# Refining a nanobody against a Yersinia YqcC-like protein

Our starting design is a nanobody (VHH) that sets all three CDR loops against the helices and adjoining loops of a YqcC-like domain-containing protein from the Yersinia pseudotuberculosis complex. All structures and outcomes here are computed, so experiments might tell a different story.

Target sequence: MKVPVSGNFWVESIIMSTENKVRQSLQDIEFAMRETDLWQTVPPEAEAFESNEPFSIDTMAAEQWLQWVFLPRMYALLELNGPFPTRFAITPYFEEALSGDGRPDYSALLAQLRCLDDLLNKESE

Starting nanobody: QLQLVESGGGLVQAGGSMRLSCAASRNVINYVVGWHRQAPGKQRELVAKIVSDVTKYADSVKGRFTISRDNTKNTVYLQMNSLKVEDTAVYYCAAYLKPYGREYWGQGTQVTVSS

Here is the predicted structure of the unmutated complex.
């Protein structure tokens, strides 16, 4: 479908590839983390990256694993043009890890994580 | 504080095989790890990269080179088969967490393929 735009005679309909949808989702996650002050500027100590446990649960807070391990891994997979993880479900971990009285409302971040879970599960079908 | 040391380079005849090793001073299970090379007069180029279990290869080495890692030994390997004179270069091991984290590079190991 072609749609006129200011100064042009055509616009192709934009169909986002899975790659672009994933990239946008990762960016939306980063934005939500920044809006809730979870985004750090100094990386964890090198020892924290040695974990063999899921989510690096023994060496990192959930938001540290998300920023310093998960997001870089996903960007690397984007560069490789997939494949992305299958049977993907990280949102339940963050719903538990980010819960608690006195903490900020993380519902925007959790919504973005759920969107990514759904996107990657749909791709693996 | 992550140190990488390459080994296994040297002289090999065309058509031969060689295995490079990259010893890491710490467990690199959570890093993206790769091999790059720089031939005389050329820019450094990616040879192979591994992210979890997903690999990528430069077109010039597909089917001939295999990247792997043994996290119990903190070691990354590059198996090079069917070597060509064009594969002559200094090979570098790298570990990184781009775009947010640091990059770590080894000092390189020379691979020379003679005809």
């Amino acid at each position: 479908m072609k749609v006129p735009v200011s100064g042009n005679f055509w616009v192709e309909s934009i169909i986002m590839s899975t790659e672009n949808k994933v990239r946008q989702s990762l960016q939306d996650i980063e934005f939500a983390m920044r809006e809730t002050d979870l985004w750090q500027t100094v990386p964890p100590e090198a020892e924290a990256f040695e974990s063999n446990e899921p989510f690096s649960i023994d060496t990192m807070a959930a938001e540290q694993w998300l920023q310093w391990v998960f997001l870089p891994r996903m960007y690397a997979l984007l560069e490789l043009n997939g494949p992305f993880p299958t049977r993907f479900a990280i949102t339940p971990y963050f719903e538990e890890a980010l819960s608690g009285d006195g903490r900020p409302d993380y519902s925007a971040l959790l919504a973005q994580l759920r969107c990514l879970d759904d996107l990657l599960n749909k791709e693996s079908e | 504080q992550l140190q990488l040391v390459e080994s296994g380079g040297g002289l090999v005849q065309a058509g031969g095989s060689m295995r490079l090793s990259c010893a890491a001073s710490r467990n690199v299970i959570n890093y993206v790890v790769g091999w790059h090379r720089q031939a005389p007069g050329k820019q450094r180029e990616l040879v192979a990269k591994i992210v979890s279990d997903v690999t990528k290869y430069a077109d010039s080495v597909k089917g001939r080179f295999t990247i792997s890692r043994d996290n119990t030994k903190n070691t990354v390997y590059l198996q090079m088969n069917s070597l060509k004179v064009e594969d002559t270069a200094v090979y570098y091991c790298a570990a990184y967490l781009k775009p947010y984290g640091r990059e770590y590079w080894g000092q390189g190991t020379q691979v020379t393929v003679s005809s």

Numbering is sequential along each chain and follows no antibody scheme. In CDR1, R26 forms salt bridges with target E47 and E50, while N27 and N30 hydrogen-bond to the target's backbone. In CDR2, V51 and V54 rest on target L77 and L80. In CDR3, L97 meets target F49 and P72, while P99 and Y100 lie against target Y75.

This design is our first baseline. Each mutant is built on the current baseline and compared with it, and only an improvement is carried forward.

## 1. P99F

Problem: Binder P99, in CDR3, rests on target Y75. What happens with phenylalanine there?

Solution: The replacement is expected to reduce affinity sharply, so the baseline stays. No reliable binding pose emerges. The ring may be too bulky for this part of the loop.

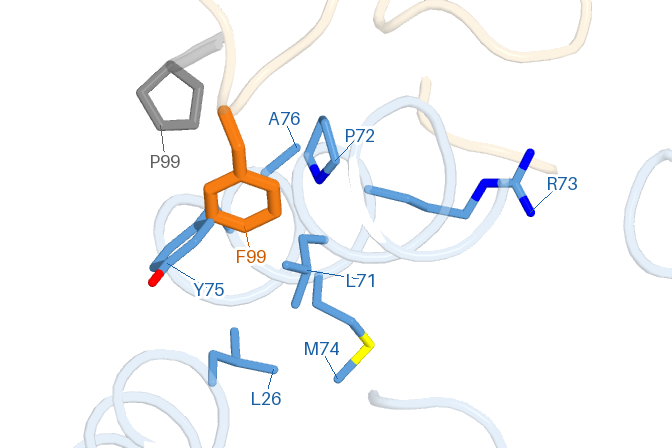
P99F overlaid on the earlier pose near target P72 and Y75, with the old side chain gray, the new orange and target residues blue. The close-ups each come from a single predicted structure, whose polar contacts are dashed; only those that persist from model to model count as bonds in the text.

## 2. R26Y, S52G, P99N

Problem: Binder R26 pairs with target E47 and E50, S52 grazes target R73, and P99 meets target Y75. How do tyrosine, glycine and asparagine fare in their places?

Solution: Together they are expected to hurt badly, and the mutant cannot be placed with confidence. Tyrosine cannot form arginine's salt bridges, but any of the replacements could be responsible.

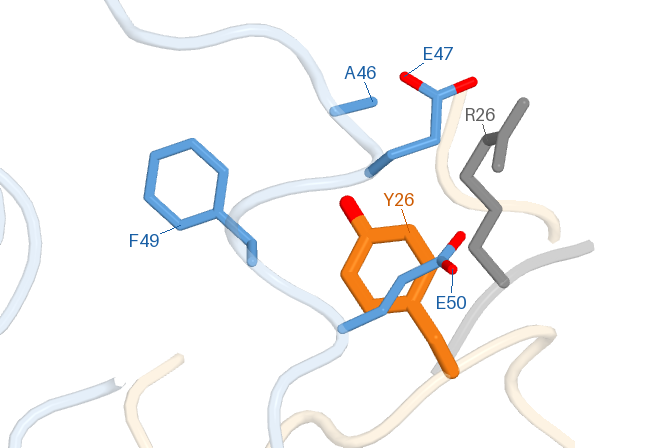
R26Y beside target E47 and E50.

## 3. N30T, Y31I, V51W

Problem: Binder N30 hydrogen-bonds to target R73 and the backbone of F49 and S51. Binder Y31 touches target F49, and V51 lies on the target helix from R73 to L80. Do threonine, isoleucine and tryptophan suit these sites?

Solution: This combination is expected to reduce affinity greatly. The pose is uncertain, so lost hydrogen bonds and crowding by tryptophan remain only possibilities.

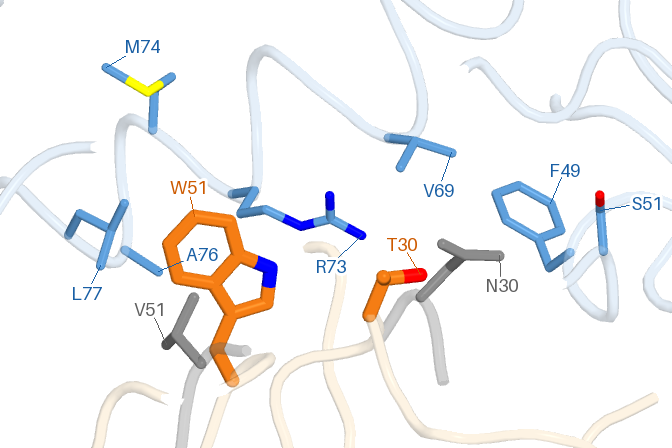
N30T and V51W overlaid on the earlier pose near target F49, R73 and L77.

## 4. N30W

Problem: What if only binder N30 changes, putting tryptophan where the amide bonds to target F49, S51 and R73?

Solution: Tryptophan is expected to hurt severely, and no dependable pose results. This site probably favors a compact group that can both donate and accept hydrogen bonds.

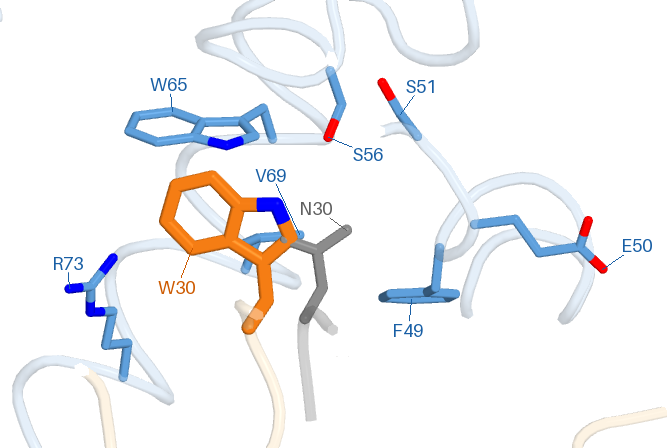
N30W among target F49, S51, V69 and R73.

## 5. N27F, Y31I, V51T

Problem: Binder N27 bonds to the backbone of target E50, Y31 touches target F49, and V51 meets target L77 and L80. What follows from phenylalanine, isoleucine and threonine here?

Solution: Predicted affinity falls steeply, leaving the starting design as the baseline. The mutant's placement is unclear. Phenylalanine lacks a hydrogen-bonding side chain and threonine brings a hydroxyl to a greasy patch, though neither is tested alone.

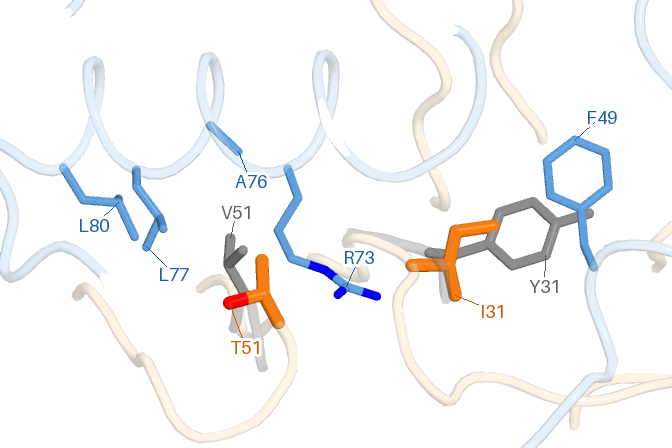
V51T and Y31I overlaid on the earlier pose near target F49, L77 and L80.

## 6. P99A

Problem: Return to binder P99, against target Y75. What does alanine do?

Solution: It is expected to enhance affinity greatly, and this mutant becomes the baseline. A99 sits against different partners, target F49 and W68. Binder I29, K98 and Y100 gain contact with target N52, P72 and P43, respectively, while some CDR1 contacts lapse, including Y31 with target F49. Removing proline's ring plausibly lets CDR3 resettle, tucking a small methyl group against the aromatic side chains.

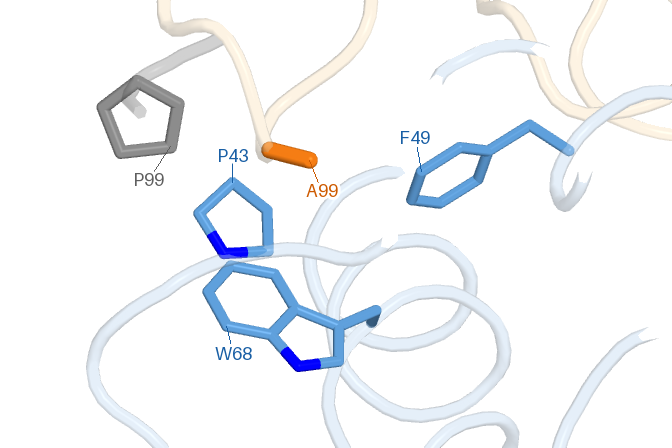
P99A near target P43, F49 and W68, with the old binder overlaid on the new pose.

## 7. L97Y

Problem: Binder L97 leans on target F49. How does tyrosine compare as that ring's partner?

Solution: The replacement is expected to hurt a great deal, and no convincing pose is found. Aromatic rings often pair well, but this space may fit leucine and exclude a longer, stiffer side chain.

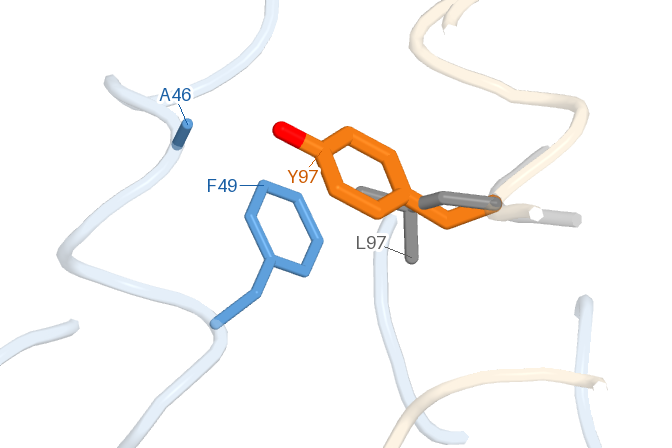
L97Y beside target A46 and F49.

## 8. I29L, S52L, K56I

Problem: Binder I29 touches target N52, S52 grazes target R73, and K56 lies on target L80. What do two leucines and an isoleucine bring?

Solution: They are expected to reduce affinity, so the baseline holds. L52 reaches target F70, R73, M74 and L77, and the backbone of L29 bonds to R73. However, binder N27 loses target E50, and V51 loses target A76. Those losses, or removing the lysine, may outweigh the gains.

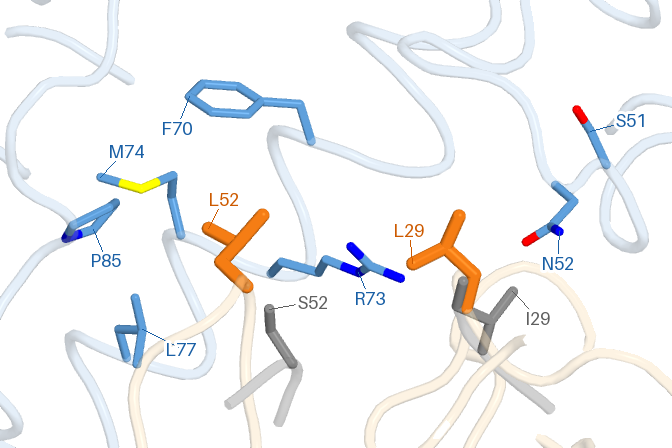
S52L and I29L with target N52, F70, R73, M74 and L77.

## 9. S52L

Problem: Binder S52 only brushes target R73. What does leucine achieve on its own?

Solution: On this baseline it is expected to hurt substantially. L52 contacts target R73 and L77 without reaching F70 or M74, and binder I29 loses target N52. These modest changes do not explain so large a drop.

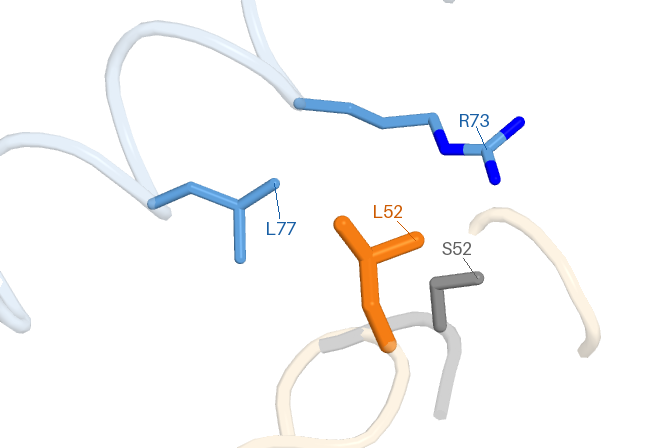
S52L beside target R73 and L77.

## 10. V51I, K98F, A99I

Problem: Binder V51 touches target A76, L77 and L80, K98 touches target P72, and A99 meets target F49 and W68. How do the more hydrophobic isoleucine, phenylalanine and isoleucine perform?

Solution: The set is expected to reduce affinity sharply, with no trustworthy pose. Crowding at position 99 would fit the earlier results, although the other replacements may contribute.

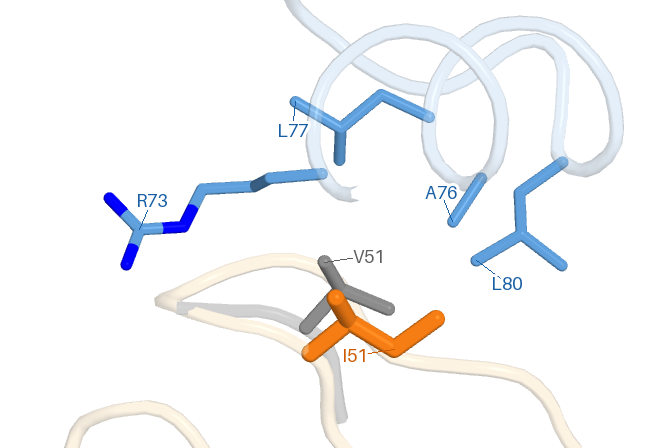
V51I near target A76, L77 and L80.

## 11. V32D, K98Y, G101D

Problem: Binder V32 skims target A76, K98 rests on target P72, and G101 has no steady partner. What comes of aspartates at 32 and 101 with tyrosine at 98?

Solution: This mutant is expected to help, and all three replacements enter the baseline. Y98 spans target W68 and P72, and binder S52 settles against target R73. Neither aspartate gains a contact, so the tyrosine's broad face is a tempting but unproven explanation.

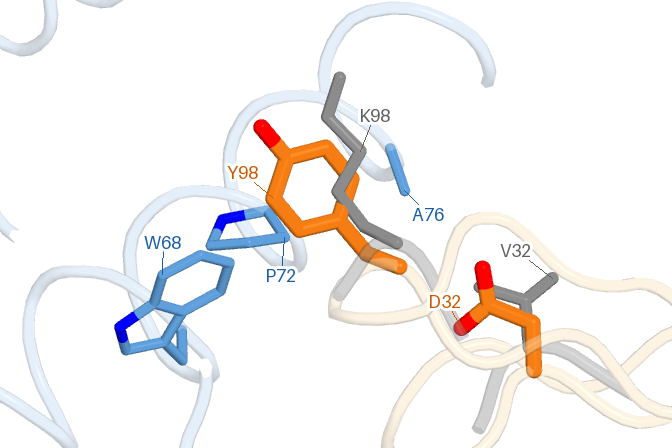
K98Y and V32D with target W68, P72 and A76.

## 12. S52L, A99T, Y100F

Problem: Binder S52 touches target R73, A99 meets target F49 and W68, and Y100 hydrogen-bonds to the backbone of target P44 and A46. What happens with leucine, threonine and phenylalanine?

Solution: These replacements are expected to hurt heavily. The pose shifts, L52 spreads over a hydrophobic patch, and T99 bonds to the backbone of target W68. Lacking a hydroxyl, F100 loses tyrosine's hydrogen bonds. That loss or the bulk at 99 may be the cost.

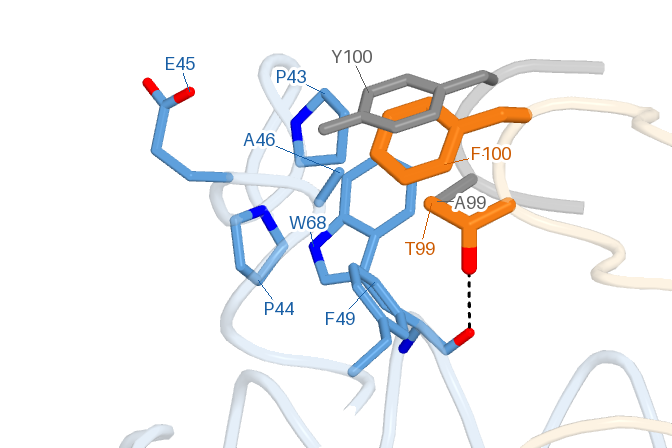
Y100F and A99T near target P44, A46, F49 and W68.

## 13. S52L

Problem: With binder S52 now resting on target R73, how does leucine alone fare?

Solution: It is expected to leave affinity about the same, so the baseline stands. In a shifted pose, L52 contacts target F70, R73, M74, L77 and P85, while binder N27 trades target E50 for S51 and N52. Gains and losses may cancel. The comparison points to A99T, Y100F or both as the trouble in mutant 12.

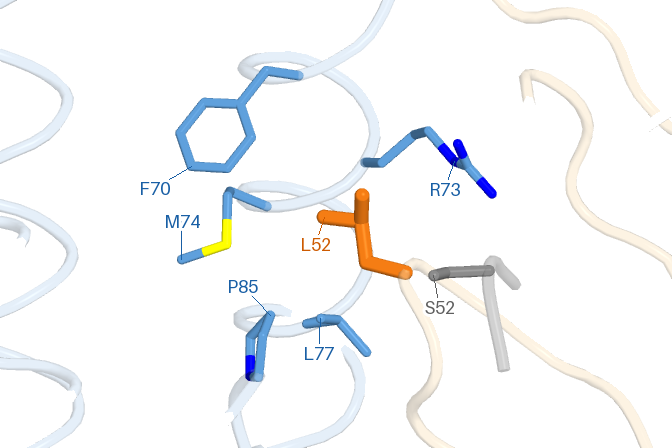
S52L among target F70, R73, M74, L77 and P85.

## 14. I29F, Y31L, Y100R

Problem: Binder I29 touches target N52, Y31 has no steady contact, and Y100 holds the target's P43 to A46 stretch. What do phenylalanine, leucine and arginine do here?

Solution: They are expected to reduce affinity greatly, and the pose becomes unreliable. Losing Y100's ring and hydroxyl is one plausible cause, inseparable here from the CDR1 replacements.

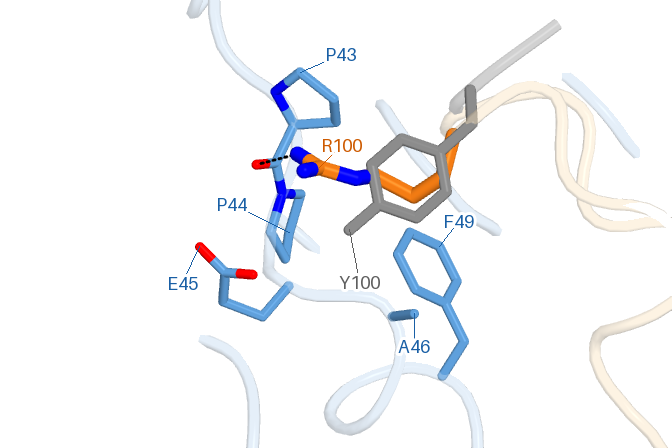
Y100R near target P43, P44 and A46.

## 15. K56I

Problem: Binder K56 lies against target L80. How does isoleucine serve beside that leucine?

Solution: It is expected to hurt markedly. I56 still touches target L80, but binder V51 loses that contact, and binder framework R69 comes close to target R73. Repulsion between the arginines may contribute. A hydrophobic neighbor does not always call for a hydrophobic replacement, since lysine's long stem can also pack.

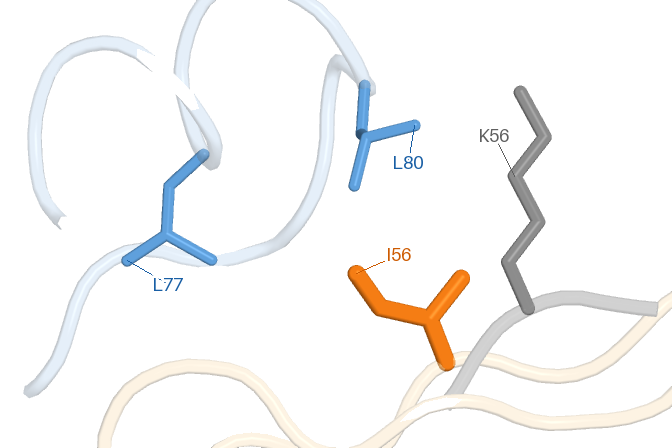
K56I beside target L77 and L80.

## 16. S52T, V54I, Y98F

Problem: Binder S52 touches target R73, V54 meets target L77 and P83, and Y98 spans target W68 and P72. Where do conservative changes to threonine, isoleucine and phenylalanine lead?

Solution: The mutant is expected to reduce affinity and is set aside. T52 only grazes target R73, F98 loses target W68, and I54 keeps valine's partners. Poorer packing at 52 or 98 is a reasonable guess.

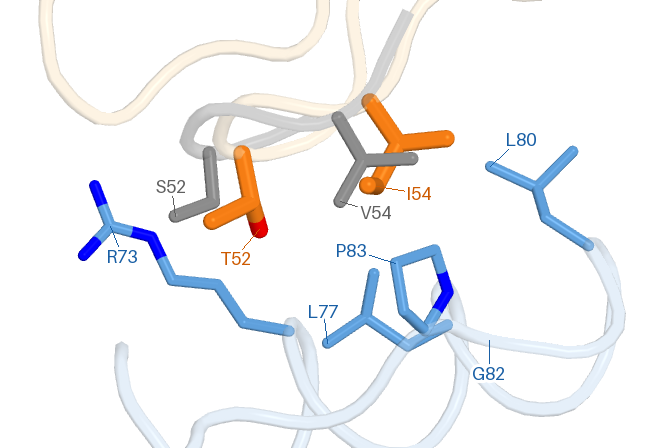
V54I and S52T with target R73, L77 and P83.

## 17. I29L, S52L, V54I

Problem: Binder I29 meets target N52, S52 meets target R73, and V54 meets target L77 and P83. What if leucines at 29 and 52 accompany isoleucine at 54?

Solution: The combination is expected to enhance affinity and becomes the baseline. L52 covers target F70, R73, M74, L77 and P85, while I54 extends to target F84 and P85. The backbone of L29 bonds to target R73, and binder N30 bonds to target S56, although N27 lets go of target E50. Each replacement has appeared in an unfavorable mutant, so the benefit probably depends on context, perhaps with L52 and I54 filling one patch together.

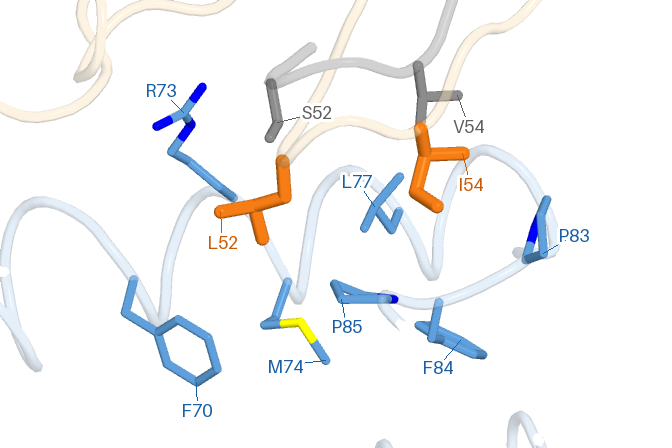
V54I and S52L among target F70, M74, L77, F84 and P85.

## 18. D32T, I54V, A99P

Problem: Binder D32 now forms a salt bridge with target R73, I54 lies along target L77 and P83 to P85, and A99 meets target F49 and W68. What happens with threonine at 32 and the original valine and proline restored?

Solution: This is expected to hurt greatly, so the baseline stays. T32 loses the salt bridge, and binder Y98 loses target R73 and A76, while V54 keeps isoleucine's partners. The missing charge and proline's constraint are both plausible causes.

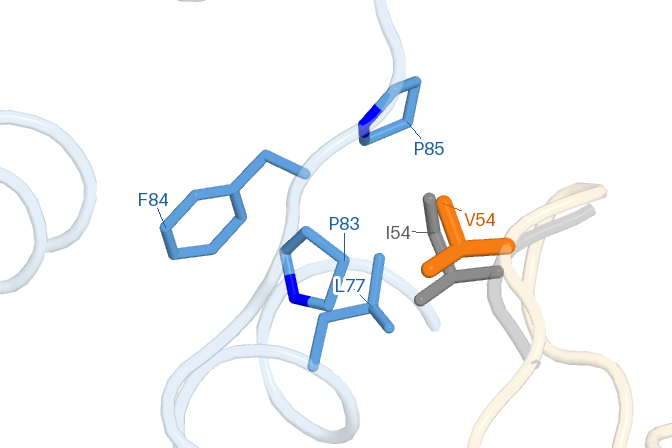
I54V beside target L77, P83, F84 and P85.

## What this target wants from a binder

The best design is mutant 17, carrying I29L, V32D, S52L, V54I, K98Y, P99A and G101D. Its predicted binding is far better than the starting design's, and its interface is modelled with confidence.

Final nanobody: QLQLVESGGGLVQAGGSMRLSCAASRNVLNYDVGWHRQAPGKQRELVAKIVLDITKYADSVKGRFTISRDNTKNTVYLQMNSLKVEDTAVYYCAAYLYAYDREYWGQGTQVTVSS

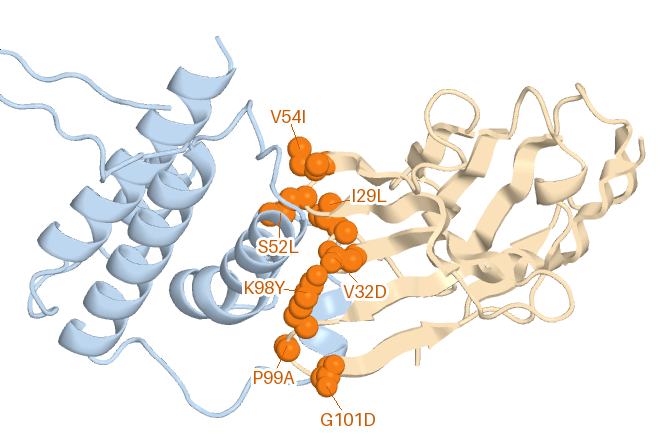
The whole final complex, with the target pale blue, the binder pale orange and side chains that differ from the start as orange spheres.

In CDR3, the predictions most clearly favor a small alanine at 99 against target F49 and W68, with leucine at 97 also meeting F49. Tyrosines at 98 and 100 are supported only by combined replacements. The first lies on the target helix around P72, and the second bonds to the backbone of target P44 and A46.

In CDR1, they favor polar partners: compact N30 for the target's F49 backbone and S56, positive R26 for target E50, and negative D32 for target R73, though neither salt bridge is tested alone. In CDR2, they favor aliphatic side chains at 51, 52 and 54 around target L77, with K56 retained beside target L80. Leucine at 52 appears in an improvement only alongside L29 and I54.

The predictions argue against proline or bulk at binder position 99, tyrosine at 97, tryptophan at 30 and isoleucine at 56. Overall, they favor hydrophobic side chains sized to their sites, with the polar anchors kept in place.